# Mutating a minibinder against YhbS

The target is the predicted N-acetyltransferase YhbS from Paenibacillaceae.

Target sequence: MSTIQIGRITQEDLIHLKQIYEELIEEPTDLASLEKQFKELDRDPHYYLLGAKDGDELAGTVMGVICRDLIADGRPFMVIENVIVSQHHHRKGVGQLLMNELERIAVEHHCGYMILVSSGHRTAAHRFYENLGYTEDVRGFRKPLL

Starting binder sequence: GRRNFESFEEFRDAFLAFLFDAYASNRVKDEDVSALFDALDRAGSDDEAEALILDFLERQGLLEEFYESQ

Co-folded model of the target and the binder:
Amino acid sequence: MSTIQIGRITQEDLIHLKQIYEELIEEPTDLASLEKQFKELDRDPHYYLLGAKDGDELAGTVMGVICRDLIADGRPFMVIENVIVSQHHHRKGVGQLLMNELERIAVEHHCGYMILVSSGHRTAAHRFYENLGYTEDVRGFRKPLL
Amino acid sequence: GRRNFESFEEFRDAFLAFLFDAYASNRVKDEDVSALFDALDRAGSDDEAEALILDFLERQGLLEEFYESQ
């Protein structure tokens, strides 16, 4: 029985991470740029870039960022971005395993909540996150700068 | 049916995890998944909800893949 391993993305994973990003995003991802940006991200203790590994395959990835706060007893919170599951993966529950590990990390760091932003037109995504316990309905605003 | 599952809850949880992966990899359309959830909200029994899930999997061509992933 194959076992999915959830852990931090390492330098050796970046070629596979590039491929996963390109599966979802129509733009090519430059490997040298990815490596440069990853080095800075990896040195930041607030970033948790996770991967789901099935043997030599990278089945999915997610990014969590622990944000410090000064209000509410200084309790931190986690922002989640870039939940991606590979189209070539047939394993049960990769996305949920990734989200569960981010939750474990958030609890370990005493986060008061976890937050993500999903476009209003992605109504199915809202239902998935509600089923995972993201039930506090707040209004978000994004300002494009490009 | 639920085939290899001991309860509807076990079946539903396995399906939701499978569906999340299919959605997060762009293998199913948002409107199709949203419509399924709307129908599940209106389901009056576990048997009705199970039937909706199985029909969805068949229409999406994912029924065999779902059972094989279990």

All structures and effects on binding described here are computed, and none has been tested by experiment.

## Asp21Ser

Carrying Asp21Ser, the candidate is predicted to bind more weakly than the baseline, the best design so far, which here is the starting sequence. Asp21, in binder helix 1, hydrogen-bonds to the backbone of target Gly93, Val94 and Gly95, where a loop enters a helix. Such sites suit a carboxylate, and short, neutral serine probably cannot substitute, although its own placement is uncertain. Asp21 stays.

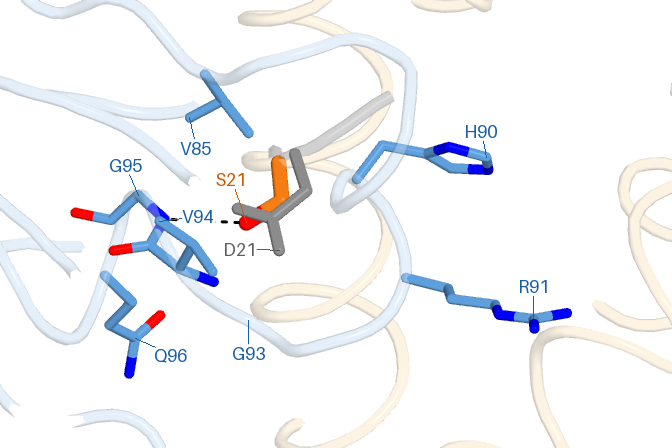
Asp21Ser, with the old side chain gray, the new one orange and target residues, including Gly93, Val94 and Gly95, blue. Here and below, any dashes link polar atoms that lie close in one sampled model; the text counts only contacts that most of the models share.

## Asp30Leu/Val33Trp

The Asp30Leu/Val33Trp variant's predicted affinity sinks far below the baseline's. In binder helix 2, Asp30 hydrogen-bonds to target Thr123 and Ala124, while Val33 rests against target Ala124 and Phe128. The candidate has no reliable bound structure. Leucine cannot make those hydrogen bonds and tryptophan may be too bulky, so either could be responsible. Neither is kept.

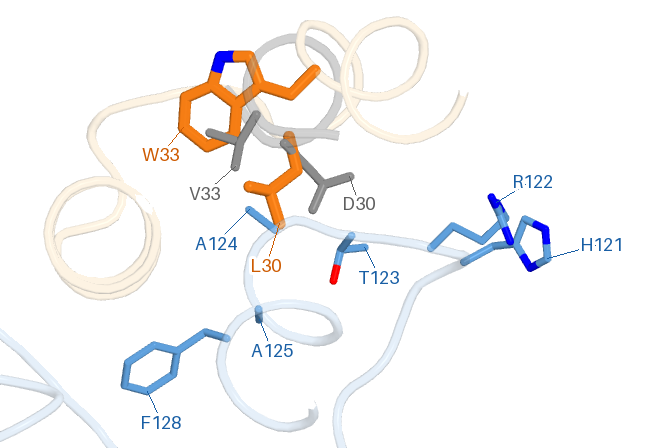
Asp30Leu/Val33Trp beside target Arg122, Thr123, Ala124 and Phe128.

## Phe20Asp/Phe37Leu

Computed binding strength for Phe20Asp/Phe37Leu is far lower than for the baseline. Binder Phe20 lies against target Gly95, Gln96, Met99 and Phe128, and binder Phe37 against target Arg127 and Phe128. Burying a charge in the largely nonpolar patch around Phe20 could be costly, but the new contacts are unresolved and both rings vanish together. The pair is dropped.

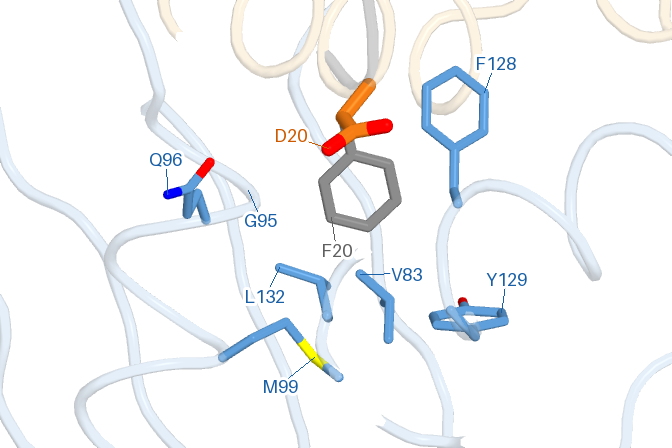
Phe20Asp, laid onto the earlier design's pose, near target Gly95, Met99 and Phe128.

## Ala17Gln/Ser25Phe

The Ala17Gln/Ser25Phe variant's modeled grip on the target is much looser than before. Binder Ala17 only grazes target Gly93 and Gln96, whereas binder Ser25 sits against target Val85 and Gln87, bonding to the latter through its own backbone. A large ring might crowd that spot, though this is speculation without a dependable model of the complex. The baseline stands.

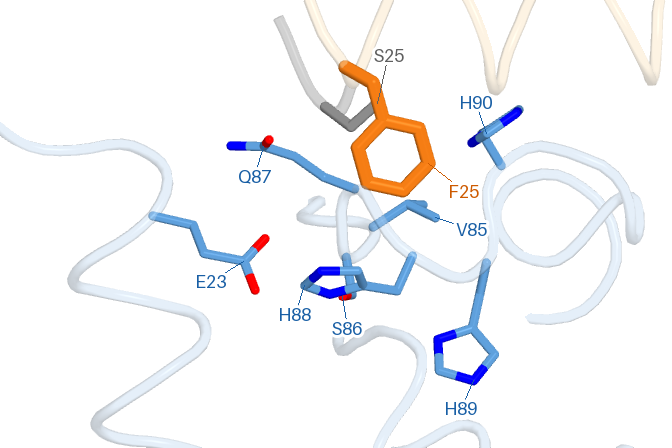
Ser25Phe near target Val85, Gln87 and His90.

## Phe20Val/Ser69Leu

Following Phe20Val/Ser69Leu, the target is expected to be bound less well than by the baseline. Ser69, in binder helix 4, has no lasting target contact at this stage, so suspicion falls on position 20. Valine is hydrophobic but may lack the reach to span target Gly95 and Phe128. The binding geometry is uncertain, and neither mutation is isolated or retained.

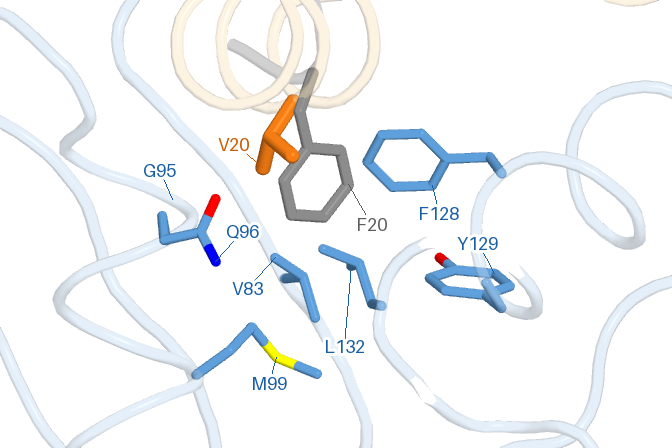
Phe20Val facing target Gly95, Met99 and Phe128.

## Leu19Ala

Carrying Leu19Ala, the candidate is predicted to be a stronger binder than the baseline. Alanine still touches target Phe128 from helix 1. Nearby, binder Ala24 gains a backbone-to-backbone hydrogen bond with target Val85, while binder Tyr23 stops packing against target Arg122. The smaller side chain may let the helix settle more comfortably. This becomes the baseline.

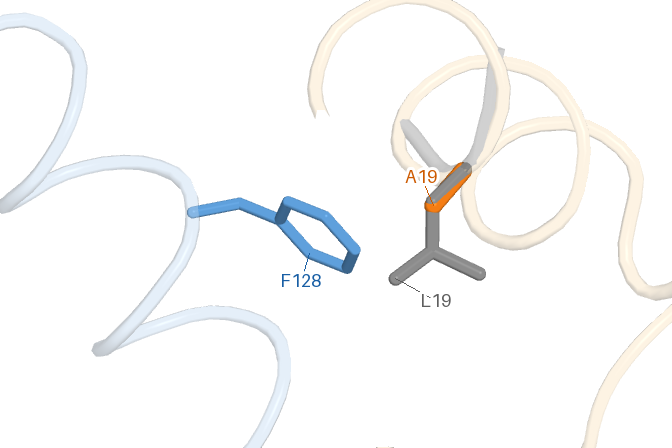
Leu19Ala next to target Phe128.

## Ala19Trp/Asp41Tyr

The Ala19Trp/Asp41Tyr variant's computed affinity falls far below the baseline's. Tryptophan adds bulk where alanine meets target Phe128, and tyrosine removes the charge that binder Asp41 uses in a salt bridge with target Arg127. Both are plausible penalties, but no trustworthy arrangement emerges to distinguish them. Both mutations are discarded.

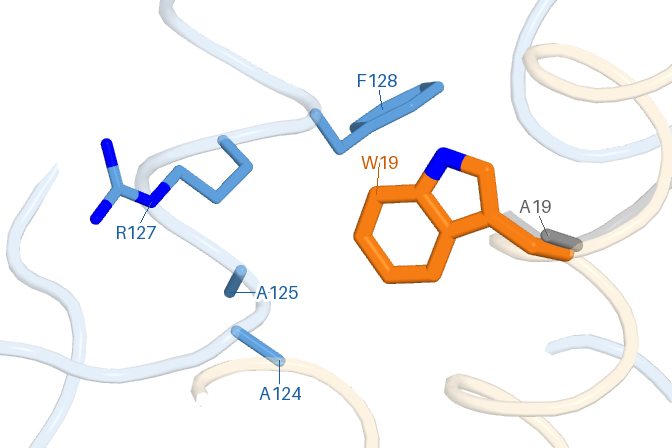
Ala19Trp near target Ala124, Arg127 and Phe128.

## Ala19Lys/Ser69Asp

Predicted binding strength for Ala19Lys/Ser69Asp is much lower than for the baseline. In that baseline, binder Ala19 touches target Phe128 and binder Ser69 now touches target Arg91. Aspartate would seem compatible with arginine, making a long, charged lysine beside the ring the likelier problem. The candidate cannot be placed reliably enough to check this, and it is set aside.

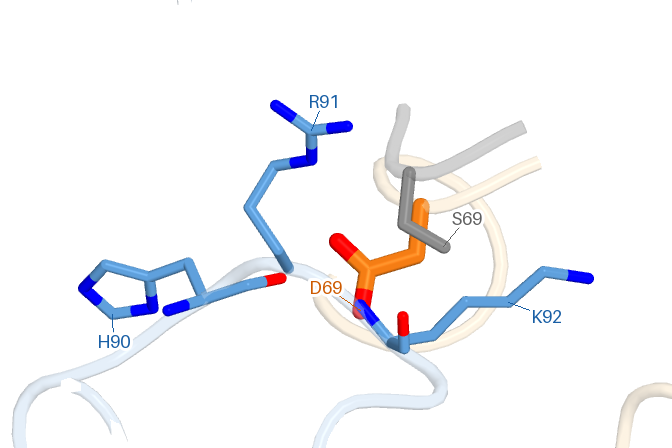
Ser69Asp beside target His90, Arg91 and Lys92.

## Ala24Phe/Asp55Ala

The Ala24Phe/Asp55Ala variant's grip is modeled as tighter than before. Binder Ala24 contacts only target Val85. Phenylalanine keeps the backbone hydrogen bond there and reaches target Val83, Ala125, Phe128 and Tyr129, apparently filling a hydrophobic hollow. Binder Phe20 also trades target Met99 for Val83.

Position 55, in binder helix 3, has no persistent target contact in either form, so the new ring is the likelier contributor, though it is not tested alone. Both mutations join the baseline.

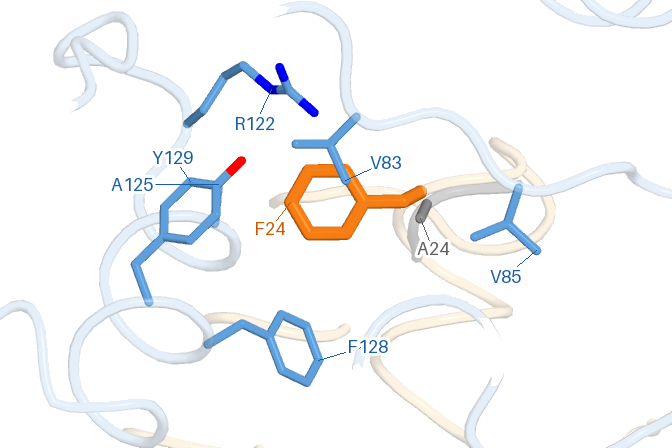
Ala24Phe among target Val83, Val85, Ala125, Phe128 and Tyr129.

## Asn4Thr

Following Asn4Thr, the target is expected to be bound about as well as by the baseline. Neither residue at this binder loop position engages the target steadily. Elsewhere, binder Phe18 and Ser69 pick up target Lys92, while binder Glu65 lets go of target His90, with no evident net benefit. The baseline is unchanged.

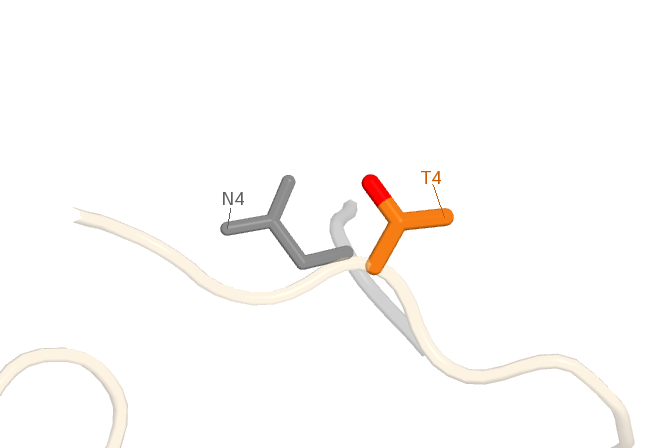
Asn4Thr, with no target residue close enough to draw.

## Tyr23Met

Carrying Tyr23Met, the candidate is predicted to bind far more weakly than the baseline. Methionine preserves this helix 1 position's packing against target Ala124, Ala125 and Phe128, but loses tyrosine's hydrogen bond and packing with target Arg122. Binder Asp30 and Ser34 also lose hydrogen bonds. A rigid ring with a polar tip probably helps organize this region, and Tyr23 is retained.

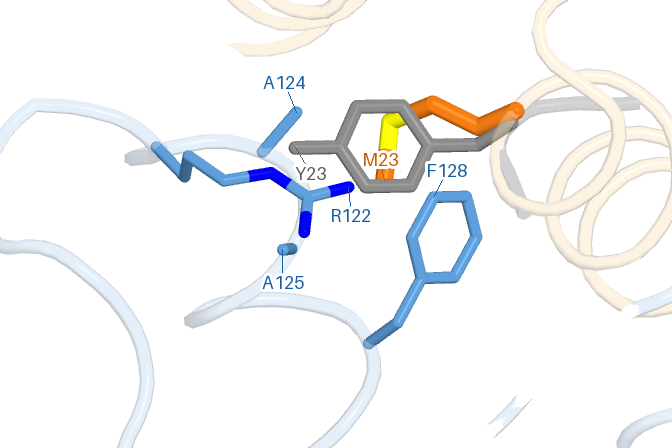
Tyr23Met against target Arg122, Ala124, Ala125 and Phe128.

## Phe37Met

The Phe37Met variant's modeled affinity drops below the baseline's. Methionine touches target Arg127 and Phe128 just as phenylalanine does, so the contacts alone do not explain the decline. A flat ring may fit these neighbors better than a flexible chain. Phe37 remains.

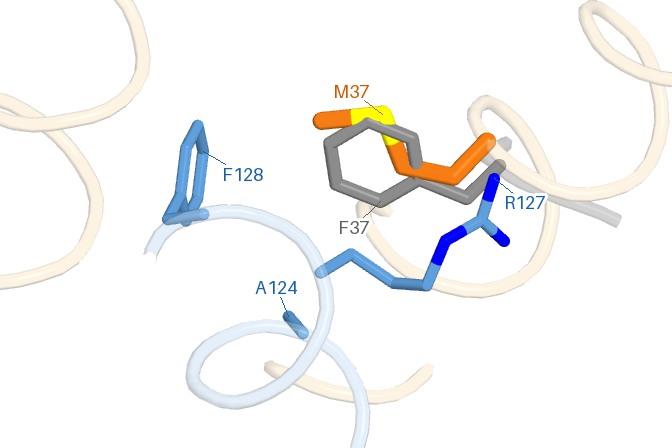
Phe37Met beside target Ala124, Arg127 and Phe128.

## Leu16Gln

Computed binding strength for Leu16Gln is roughly level with the baseline. Leu16, in binder helix 1, only brushes target Gln96, Phe128 and Asn131, while glutamine forms a hydrogen bond with that asparagine. At the interface edge, such a bond may merely replace one with water. The mutation is not adopted.

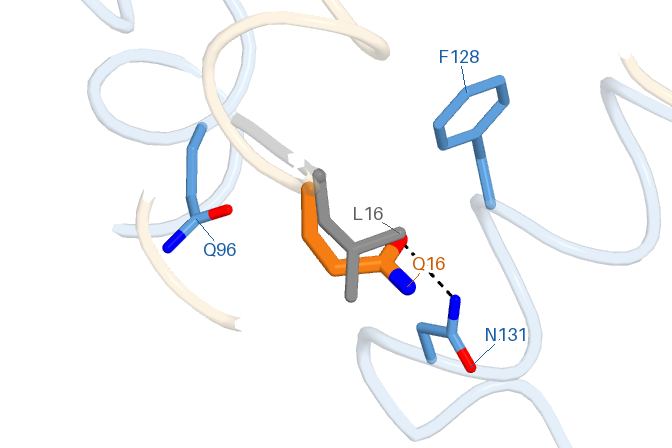
Leu16Gln near target Gln96, Phe128 and Asn131.

## Ser25Val/Asp30His

The Ser25Val/Asp30His variant's predicted grip is far looser than before. Histidine lies against target Arg122, Thr123 and Ala124 without aspartate's hydrogen bonds. Valine adds contact with target His90, but the backbone bond to target Gln87 disappears. Binder Tyr23 and Phe24 also lose their bonds to target Arg122 and Val85, respectively. Extra packing seems a poor exchange for this polar network, whichever mutation matters more. Neither is kept.

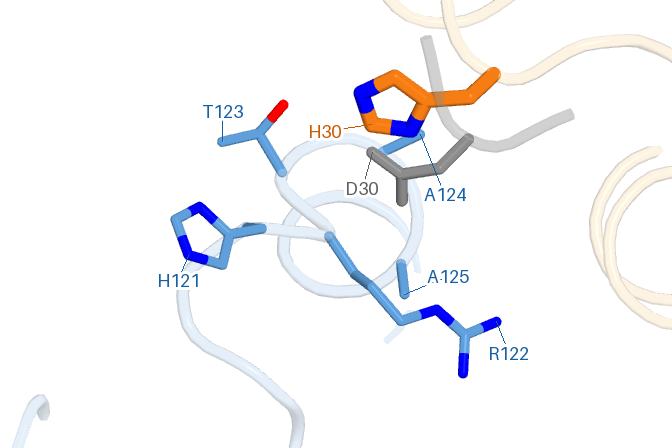
Asp30His beside target Arg122, Thr123 and Ala124.

## Asn26Ser/Asp30Leu

Following Asn26Ser/Asp30Leu, binding is expected to be far worse than with the baseline. Asn26, in a binder loop, only skims target Leu24 and Gln87, whereas binder Asp30 bonds to the start of a target helix at Thr123 and Ala124. The new contacts are uncertain. Every candidate replacing Asp30 has fared badly, implicating the carboxylate, though each carries a second mutation. The baseline holds.

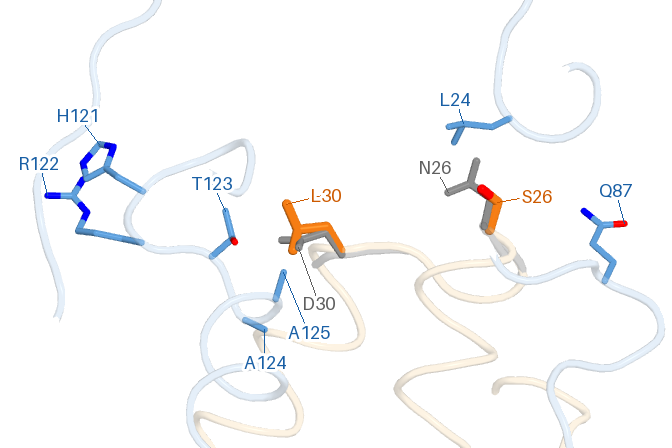
Asn26Ser/Asp30Leu with target Leu24, Gln87, Thr123 and Ala124.

## Phe37Trp

Carrying Phe37Trp, the candidate is modeled as a weaker binder than the baseline. Tryptophan keeps contact with target Arg127 and Phe128 and adds packing and a hydrogen bond to the backbone of target Ala124. However, binder Asp30 and Ser34 lose bonds to target Thr123, and binder Asp38 loses its salt bridge with target Arg127. The larger ring apparently disturbs more than it adds, so Phe37 stays.

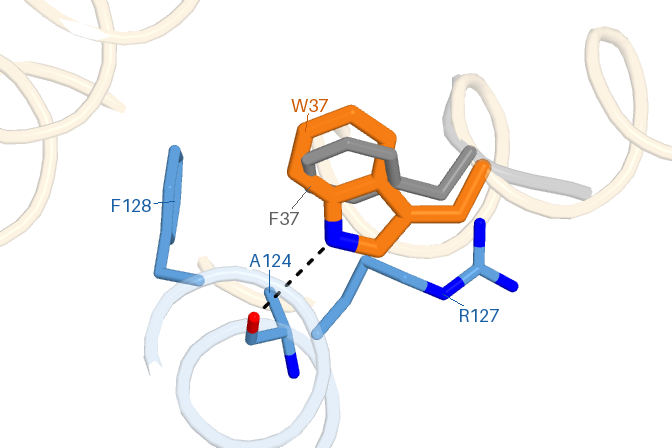
Phe37Trp against target Ala124, Arg127 and Phe128.

## Phe20Gln/Tyr23Met

The Phe20Gln/Tyr23Met variant's predicted affinity sinks far below the baseline's. Binder Phe20 spans target Val83, Gly95, Phe128 and Leu132, of which glutamine retains only Phe128. Methionine at binder position 23 touches only target Ala124. Tyr23Met is already very damaging alone, so glutamine's share is unclear despite the lost hydrophobic packing. The pair is dropped.

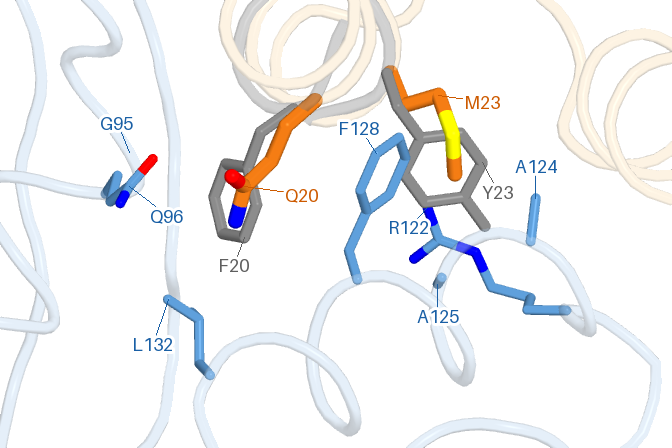
Phe20Gln/Tyr23Met near target Gly95, Arg122, Phe128 and Leu132.

## Asn4Thr/Asn26Gly

Computed binding strength for Asn4Thr/Asn26Gly is higher than for the baseline. Neither new residue holds a steady target contact. Binder Phe18 and Asp21 gain packing against target Arg91, but binder Arg27 brings a like charge near it and binder Glu65 leaves target His90, so the contacts offer no clear explanation.

Because Asn4Thr alone changes little, glycine probably matters more, perhaps by letting the loop between helices 1 and 2 turn with less strain. Both mutations enter the baseline.

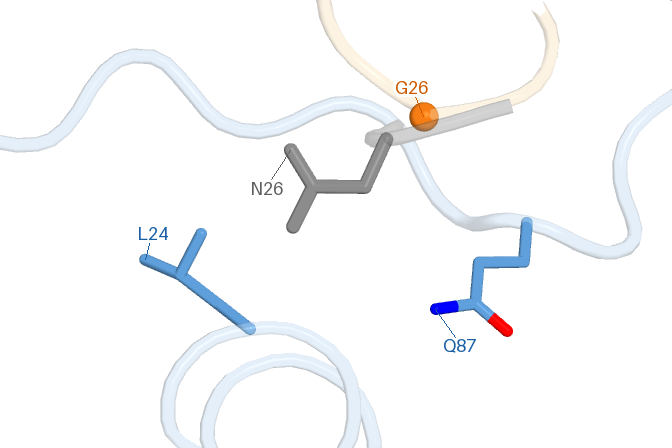
Asn26Gly near target Leu24 and Gln87.

## Ser34Glu

The Ser34Glu variant's modeled grip is looser than before. Glutamate keeps the hydrogen bond from binder helix 2 to target Thr123 and packs against it, but loses serine's bond to the backbone of target Ala124. Binder Phe24 also loses touch with target Val83. A short hydroxyl side chain seems better suited to this close approach, and Ser34 is kept.

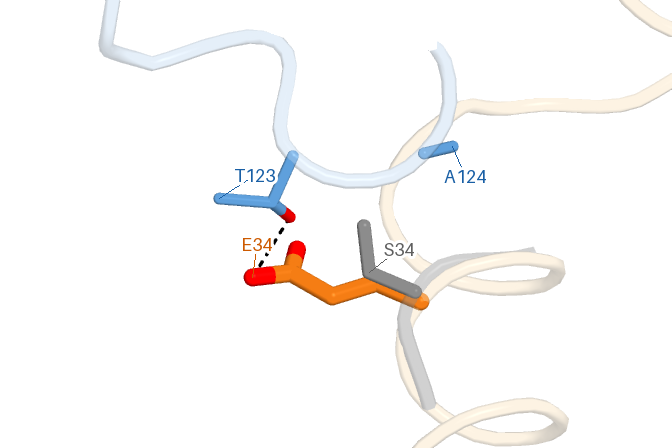
Ser34Glu beside target Thr123 and Ala124.

## The resulting design

The best design carries Asn4Thr/Leu19Ala/Ala24Phe/Asn26Gly/Asp55Ala. It is predicted to bind far better than the starting sequence, and its interface is modeled with confidence.

Final binder sequence: GRRTFESFEEFRDAFLAFAFDAYFSGRVKDEDVSALFDALDRAGSDDEAEALILAFLERQGLLEEFYESQ

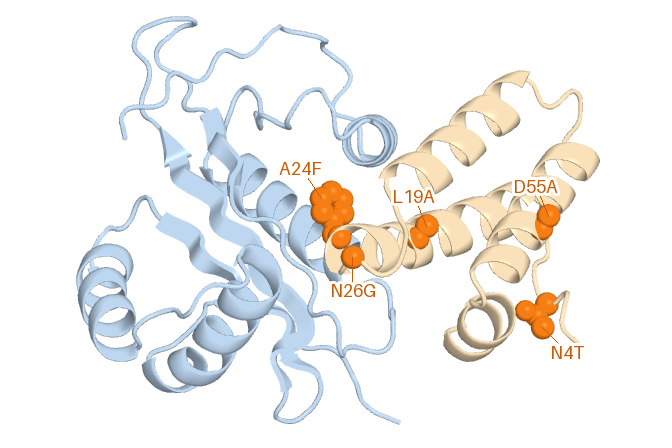
The whole final complex, with the target pale blue, the binder pale orange and side chains that differ from the start as orange spheres.

## What this target wants from a binder

The predictions favor an aromatic core around target Phe128. Binder Phe20 and Phe24 cover the nonpolar surface extending to target Val83, while binder Tyr23 combines packing with a hydrogen bond to target Arg122. Binder Val33 and Phe37 complete the cluster, with phenylalanine preferred at 37 over methionine or tryptophan.

Around that core, they favor short polar side chains that meet the target's backbone where its helices begin: binder Asp21 near target Gly93 to Gly95, and binder Asp30 and Ser34 at target Thr123 and Ala124. The final model also pairs binder Asp38 and Asp41 with target Arg127, and binder Glu65 with target Arg91, although no candidate isolates these salt bridges.

Small residues are favored at binder position 19, as alanine, and probably at 25 and 26, as serine and glycine. The predictions argue against removing the core rings, replacing the aspartates at 21 and 30, or adding bulk that gains contact at the expense of existing hydrogen bonds.